# A nanobody against a nitrite reductase small subunit

The target was the small subunit of an assimilatory NAD(P)H nitrite reductase from Chloroflexota, or possibly one domain of it. The site combined strands, loops and the C-terminal tail. Every structure and binding outcome here was computed, and none was measured.

Target sequence: MTVAKVALPSPCNARQYIIHDSSRYATICTMARDIVRVAAYHDIPPGRMIYVEIDGLPIALANVAGVIYAFSDSCRHEGGPLSSGVLIGETVTCPWHGWTYNVRTGKAIVPPVGIRIPTYETRIEGNDVFVVLDWPD

Starting nanobody sequence: QVQLVESGGGLVQAGGSLRLSCGASGTISRIYEMGWYRQASGKQRELVASIRSSGRIDYADSVKGRFTISRDNAKNTVYLQMNSLKPEDTAVYYCKAVSTSWGDLSAYWGQGTQVTVSS

Here is the predicted structure of the unmutated complex.
């Protein structure tokens, strides 16, 4: 059984029942998942970050050795803009008070307090960068 | 943290109209989505209509052209105008809001309001 992946720009969520043997399979499109083109891939060179928004959500995109990571741009400390900070390897440092996070997992590194920032799945198709948002049910 | 209160449900004859309201209160940072879901007896909850802070609106196919969602951002309130009601619209209607909690997007739900459409 394969959960059908929604092709862009046709968002379809994970509540699918895949019925593929002559009986009808209903792909039930609930509004839990958006797949949004947010940038051109070449606009984010390795080691760089940019700011984007999806429906007002502030999102940073970071290129780490060719891989695009997406995470909340809002530092958990006081909301500092992480995309304006420092990216070294997989570590982003907030420009306001130096809180640091792993961009892959979102976990705070300094201070190591069990706090994380949201991270989002990315997809690269050609020169297009997409962010996958799963809106909570 | 976020509390949602629905109003406007009731009993109405087929072909009639109702207007639902849902106000959000509590500790609210920013609401990114508000919307309406419904659950008929014995069925799964389904999306009716939603509106995002960007202005994006989505409707279930079964209500397109009959229902209209709108919002008042200043009051954190969403409305559902339901016209040309049919018996199959009978359900408990739930308000949903999506906001941040501990840095993550979280959904908040109202207690629901009954809409009954008699034939």
């Amino acid at each position: 059984m394969t959960v059908a992946k929604v092709a862009l720009p046709s968002p379809c969520n994970a509540r699918q029942y895949i019925i593929h043997d002559s009986s009808r399979y209903a792909t039930i499109c609930t509004m839990a998942r958006d797949i949004v083109r947010v940038a051109a891939y070449h606009d984010i060179p390795p080691g760089r970050m940019i700011y984007v928004e999806i429906d007002g959500l502030p999102i940073a995109l970071a290129n780490v050795a060719g891989v695009i990571y997406a995470f909340s741009d809002s530092c958990r400390h006081e909301g500092g803009p992480l995309s304006s900070g420092v990216l070294i390897g997989e570590t982003v440092t907030c420009p306001w008070h130096g809180w640091t996070y792993n961009v892959r997992t979102g976990k705070a590194i300094v201070p190591p307090v069990g706090i994380r920032i949201p991270t989002y799945e990315t997809r690269i198709e050609g020169n297009d960068v997409f962010v996958v948002l799963d809106w909570p049910d | 943290q976020v509390q949602l209160v629905e109003s406007g449900g009731g009993l109405v004859q087929a072909g009639g109209s109702l207007r639902l309201s849902c106000g959000a209160s509590g500790t609210i940072s920013r609401i990114y989505e508000m919307g309406w879901y419904r659950q008929a007896s014995g069925k799964q909850r389904e999306l009716v209509a939603s509106i995002r802070s960007s202005g994006r609106i989505d409707y279930a196919d079964s209500v397109k052209g009959r229902f209209t969602i709108s919002r008042d951002n200043a009051k954190n309130t969403v409305y559902l105008q339901m016209n040309s009601l049919k018996p199959e619209d009978t359900a408990v209607y739930y308000c949903k809001a999506v906001s941040t909690s501990w840095g993550d997007l979280s959904a908040y739900w109202g207690q629901g309001t009954q809409v009954t459409v008699s034939s």

Numbering runs sequentially along each chain, without an antibody scheme. A script made each set of changes on the working design, meaning the best one so far.

## The CDR2 and CDR3 contacts

The first design combined R52Y and R56Y in CDR2. Both arginines had formed salt bridges with target D34, and R52 also paired with target D55 and lay against W135. Predicted affinity fell sharply, and no reliable pose emerged. Removing two positive charges beside an acidic patch was a likely cause.

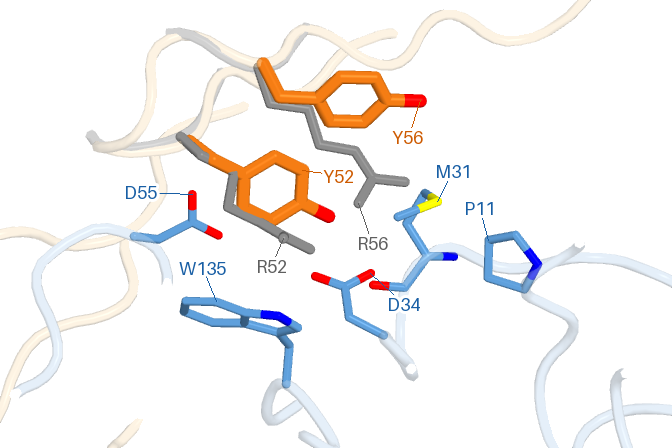
R52Y and R56Y, with old side chains in gray, new ones in orange, and target residues including D34, D55 and W135 in blue. Dashes in these pictures mark polar contacts in a single prediction; the discussion ignores those that don't recur across predictions.

R56D changed the arginine paired with target D34, while L105S replaced a CDR3 leucine resting on target L57, W135 and P136. The predicted outcome was a large loss of affinity, without a dependable pose. Charge repulsion, lost hydrophobic packing or both could have been responsible.

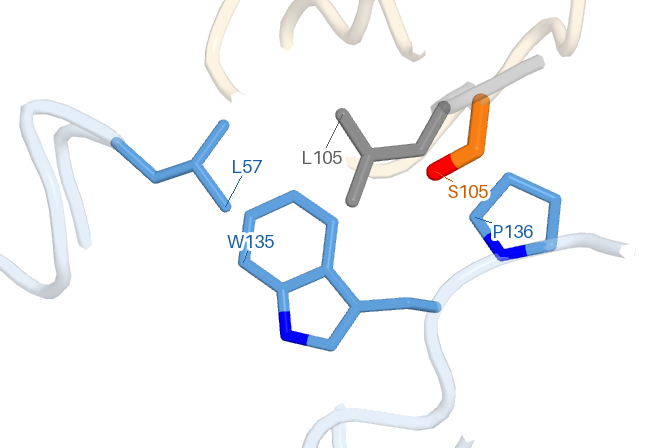
L105S beside target L57, W135 and P136.

S54H replaced a CDR2 serine hydrogen-bonded to target D55, and G103D a CDR3 glycine that grazed target R76 and P118. The pair amounted to a downgrade in predicted binding. The nanobody could not be placed with confidence, perhaps because one or both positions lacked room for a larger residue.

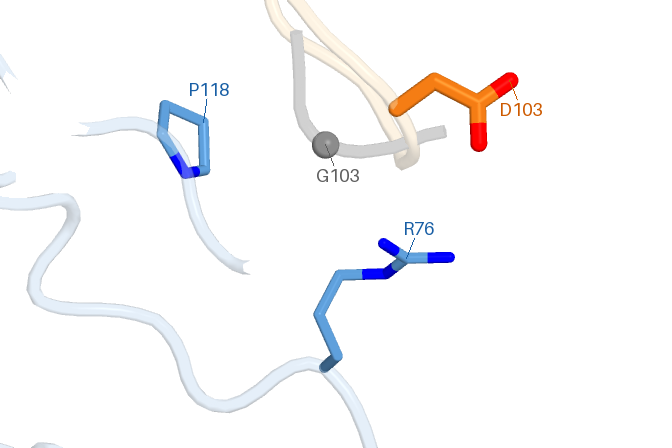
G103D near target R76 and P118.

R56E and L105P again altered the salt bridge to target D34 and the leucine on target L57, W135 and P136. Predicted affinity dropped steeply, leaving no trustworthy pose. Glutamate may have repelled the aspartate, and proline may have distorted CDR3. The starting sequence remained the working design.

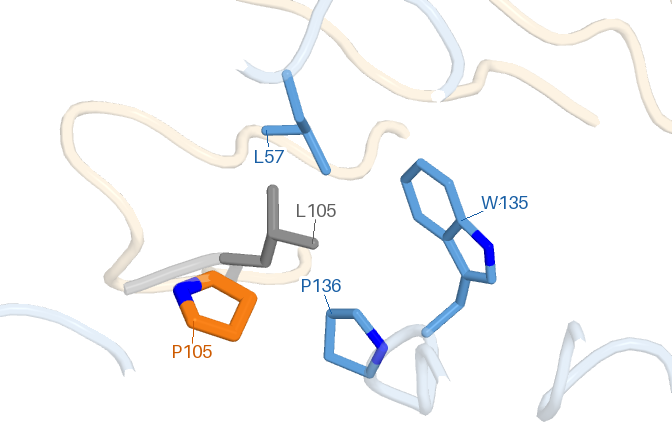
L105P with target L57, W135 and P136.

## Around the target's C-terminal tail

E33L changed a CDR1 glutamate that only brushed target W135. The predicted outcome was a gain of affinity, and this became the working design. Leucine packed against the tryptophan, while the pose shifted and binder R52 lost contact with that ring. A nonpolar side chain probably suited the aromatic surface better than a carboxylate, which is costly to shield from water.

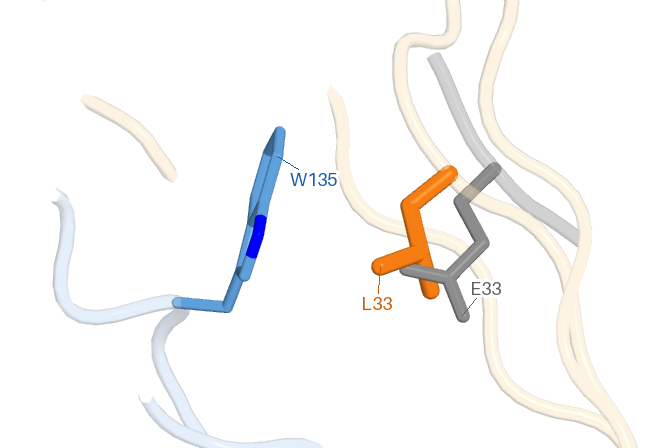
E33L next to target W135.

Y32I replaced a CDR1 tyrosine lying on target G56, L57, P58 and W135, and A107P a CDR3 alanine on target P136 and D137. Together they were an upgrade to modelled binding, and both were kept. In a shifted pose, I32 met target D55 and W135, while P107 retained alanine's partners. Binder W102 moved its backbone hydrogen bond from target R76 to S72 and gained contact with target C75 and E78. A better CDR1 fit or a stiffer CDR3 may have helped.

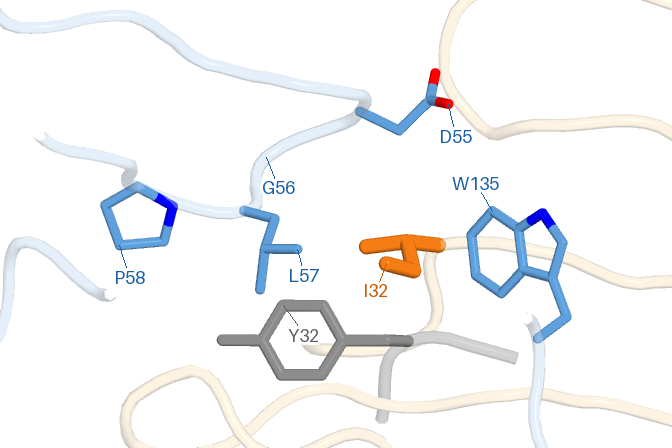
Y32I among target D55, G56, L57, P58 and W135.

P107V exchanged the proline resting on target P136 and D137. Predicted affinity went down sharply, and proline stayed. No convincing pose was found, but since valine is also small and nonpolar, proline's ring shape or backbone restraint probably mattered.

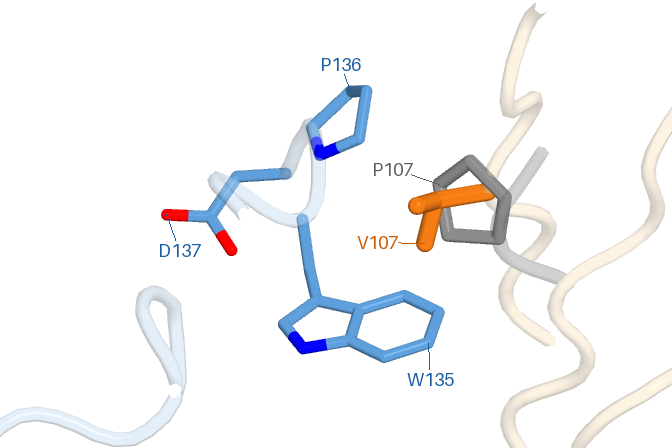
P107V beside target W135, P136 and D137.

L105F enlarged the leucine that contacted target L57, W135 and P136. The prediction was a gain of affinity, and the change was carried forward. Phenylalanine kept those partners and also reached target L133, apparently filling the hydrophobic patch more completely. As the pose adjusted, binder W102 gained contact with target S74, and binder D104 with target P118.

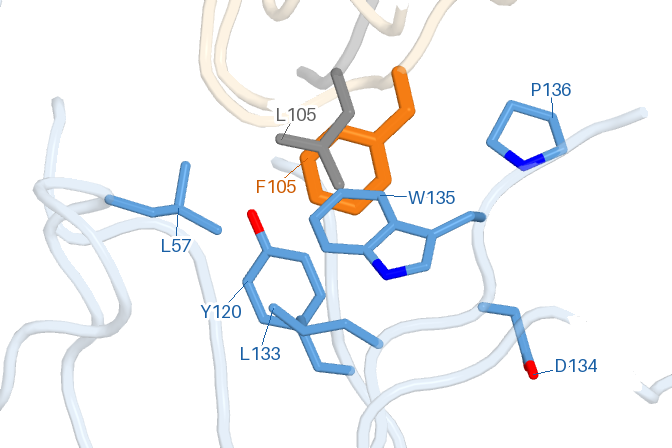
L105F among target L57, Y120, L133, W135 and P136.

G103F replaced the glycine whose backbone by then hydrogen-bonded to target Y120. It was a major downgrade to predicted binding and was dropped. The pose was uncertain, but the loop may have needed glycine's small size or its backbone freedom.

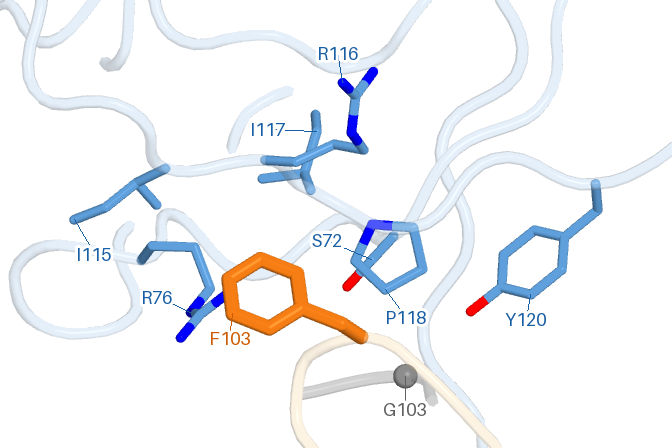
G103F near target S72, R76, P118 and Y120.

L33V shortened the leucine on target W135, while K96R replaced a CDR3 lysine hydrogen-bonded to the backbone of target P136. Predicted affinity went down, so neither was kept. Both contacts survived, R96 also touched target M31, and binder R30 gained a hydrogen bond to the backbone of target G56. The contacts did not explain the loss.

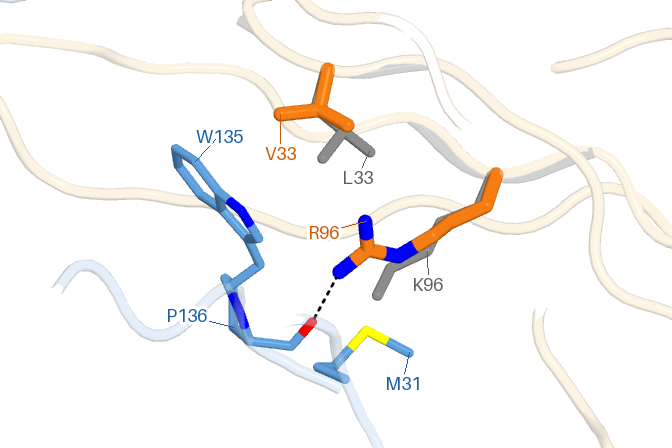
K96R and L33V with target M31, W135 and P136.

L33E restored the original glutamate in place of the leucine on target W135. The predicted outcome was a large loss of affinity, with no reliable pose. Leucine stayed, and the reversal supported a preference for nonpolar contact there.

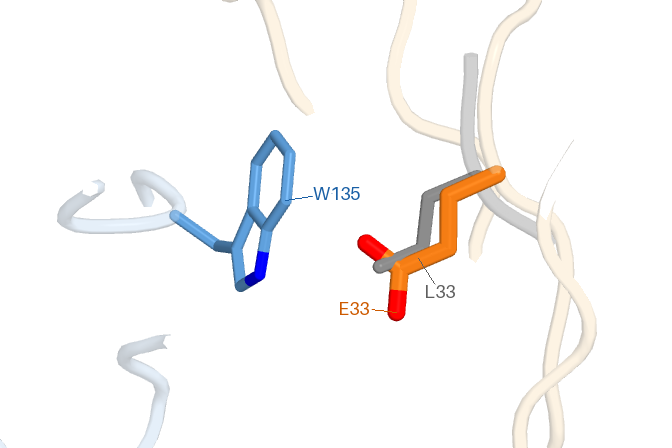
L33E beside target W135.

## The target's D55 loop and the surface near R76

R56A removed an arginine then salt-bridged to target D34 and D55, and W102G a CDR3 tryptophan lying on target S74, C75, R76 and G79. The pair was an upgrade to predicted binding and entered the working design. A56 made no lasting contact, and G102 only skimmed the target. In the shifted pose, binder I32 reached target L57, and binder R52 regained its salt bridge to target D55 and its packing on W135. Binder S53 lost its hydrogen bond to the target D55 backbone, and binder D104 left target P118. Trimming may have let the central contacts settle, though neither change could be credited alone.

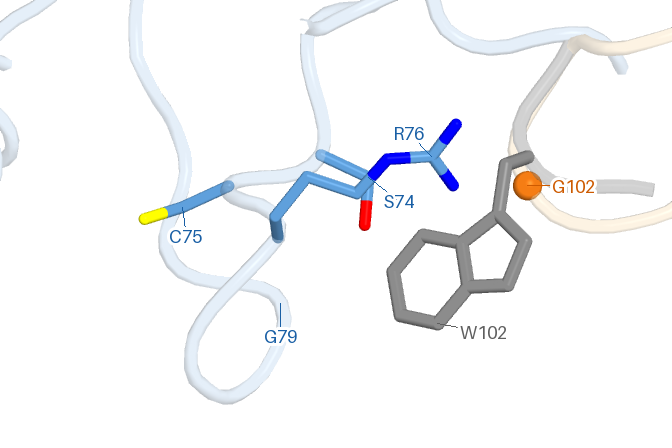
W102G with target S74, C75, R76 and G79.

I32R replaced the isoleucine on target D55, L57 and W135, and G102A the glycine lightly touching target S72, R76 and P118. Predicted affinity fell far below that of the working design, and no dependable pose emerged. Arginine may have fitted poorly against the nonpolar residues, although the added methyl group could also have contributed.

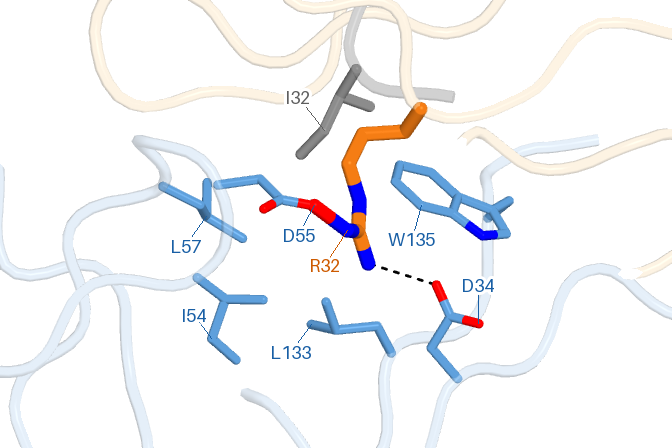
I32R near target D34, D55, L57 and W135.

S53A changed a CDR2 serine that grazed target D55, while V98D replaced a CDR3 valine against target W135 and P136. The computed outcome was a large loss of affinity, and both were discarded. With no credible pose, burial of the new charge was a plausible but unconfirmed explanation.

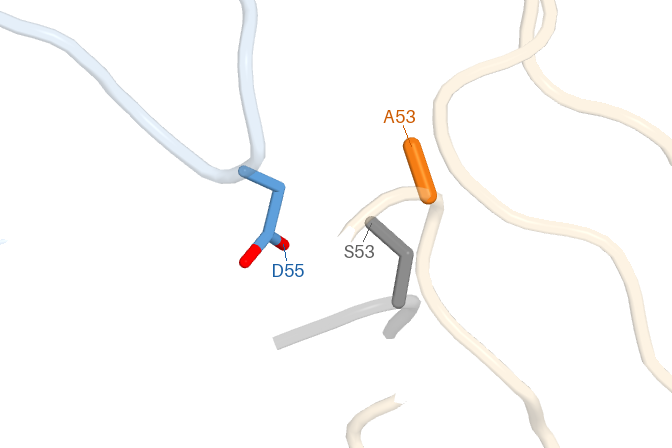
S53A next to target D55.

I32Y put tyrosine back where isoleucine contacted target D55, L57 and W135. This was a severe downgrade to modelled binding, so isoleucine stayed. Tyrosine hydrogen-bonded to target D55 and still touched W135, but no longer L57. Binder R52 lost its salt bridge and packing with target D55, and binder S54 its backbone hydrogen bond to it. The new bond apparently could not repay that disruption.

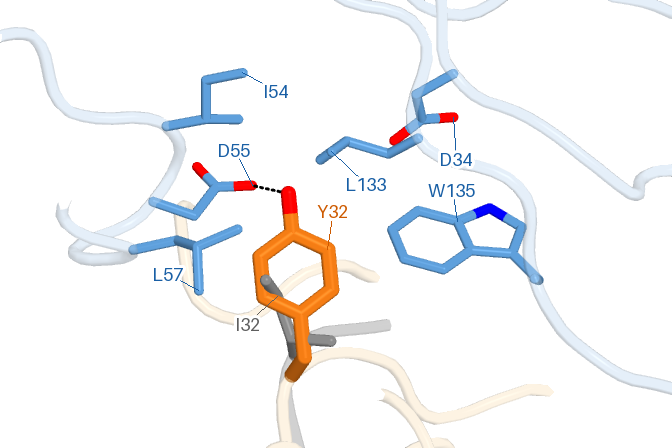
I32Y among target D34, D55, L57 and W135.

R30E reversed the charge of a CDR1 arginine hydrogen-bonded to the target D55 backbone, and L33I reshaped the leucine on target W135. Predicted affinity dropped greatly, and neither was kept. E30 had no stable partner, while I33 touched target M31 and W135. The pose moved, taking binder R52 from target D55 toward L8, P9 and P11, and binder I32 off target L57. Repulsion from the acidic loop or isoleucine's different branching may have driven the shift.

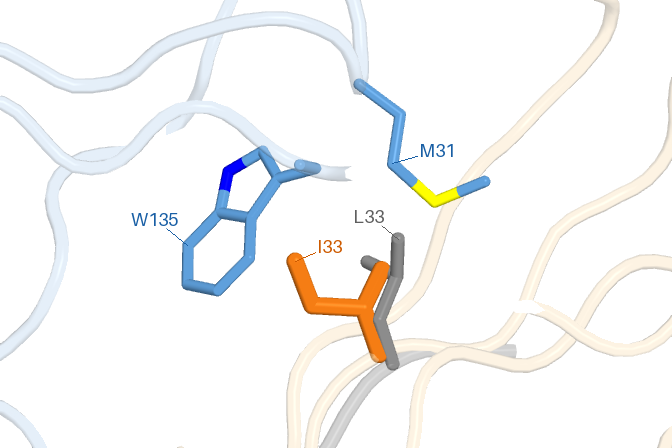
L33I beside target M31 and W135.

G103D, this time alone, replaced the glycine whose backbone bonded to target Y120. The predicted outcome was a large loss of affinity, without a reliable pose, and glycine stayed. Since phenylalanine had fared similarly, size or backbone geometry seemed a likelier cause than charge.

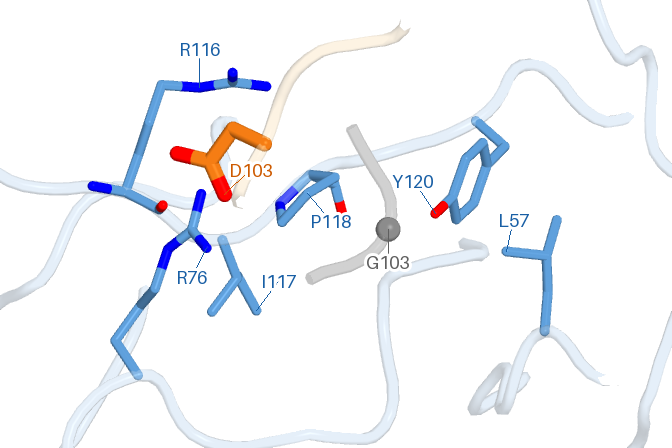
G103D near target L57, R76, P118 and Y120.

## The whole interface

The best design carried Y32I, E33L, R56A, W102G, L105F and A107P, and its predicted binding was far better than the starting nanobody's.

Final sequence: QVQLVESGGGLVQAGGSLRLSCGASGTISRIILMGWYRQASGKQRELVASIRSSGAIDYADSVKGRFTISRDNAKNTVYLQMNSLKPEDTAVYYCKAVSTSGGDFSPYWGQGTQVTVSS

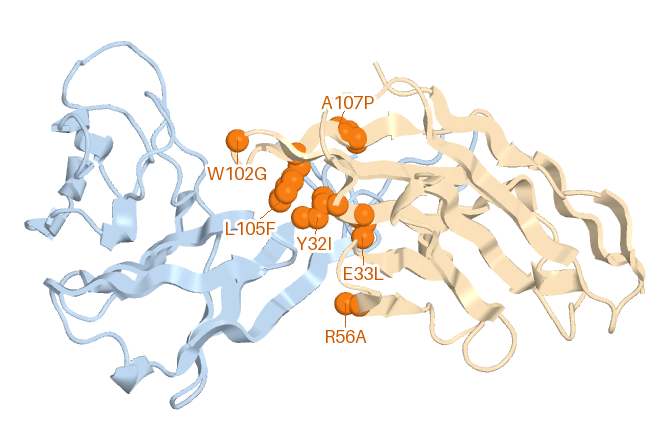
The final complex, with the target in pale blue, the nanobody in pale orange and side chains that differ from the start as orange spheres.

The predictions favored a nonpolar surface against target L57, L133, W135 and P136. On the binder, that meant isoleucine at 32, leucine at 33, valine at 98, phenylalanine at 105 and proline at 107. Polar contacts surrounded this core: binder R52 paired with target D34 and D55, binder R30 and S54 hydrogen-bonded to target D55, binder K96 held target P136 and D137, and binder D104 paired with target R76. Glycine was preferred at binder position 103, beside target Y120, and small residues at 56 and 102 were favored as a pair.

The predictions argued against charges in the binder's nonpolar patch, acidic residues facing target D34 and D55, tyrosine at 32 in the final setting, and larger residues at 103. Apart from position 33, the evidence against those charges came from paired changes and was less certain.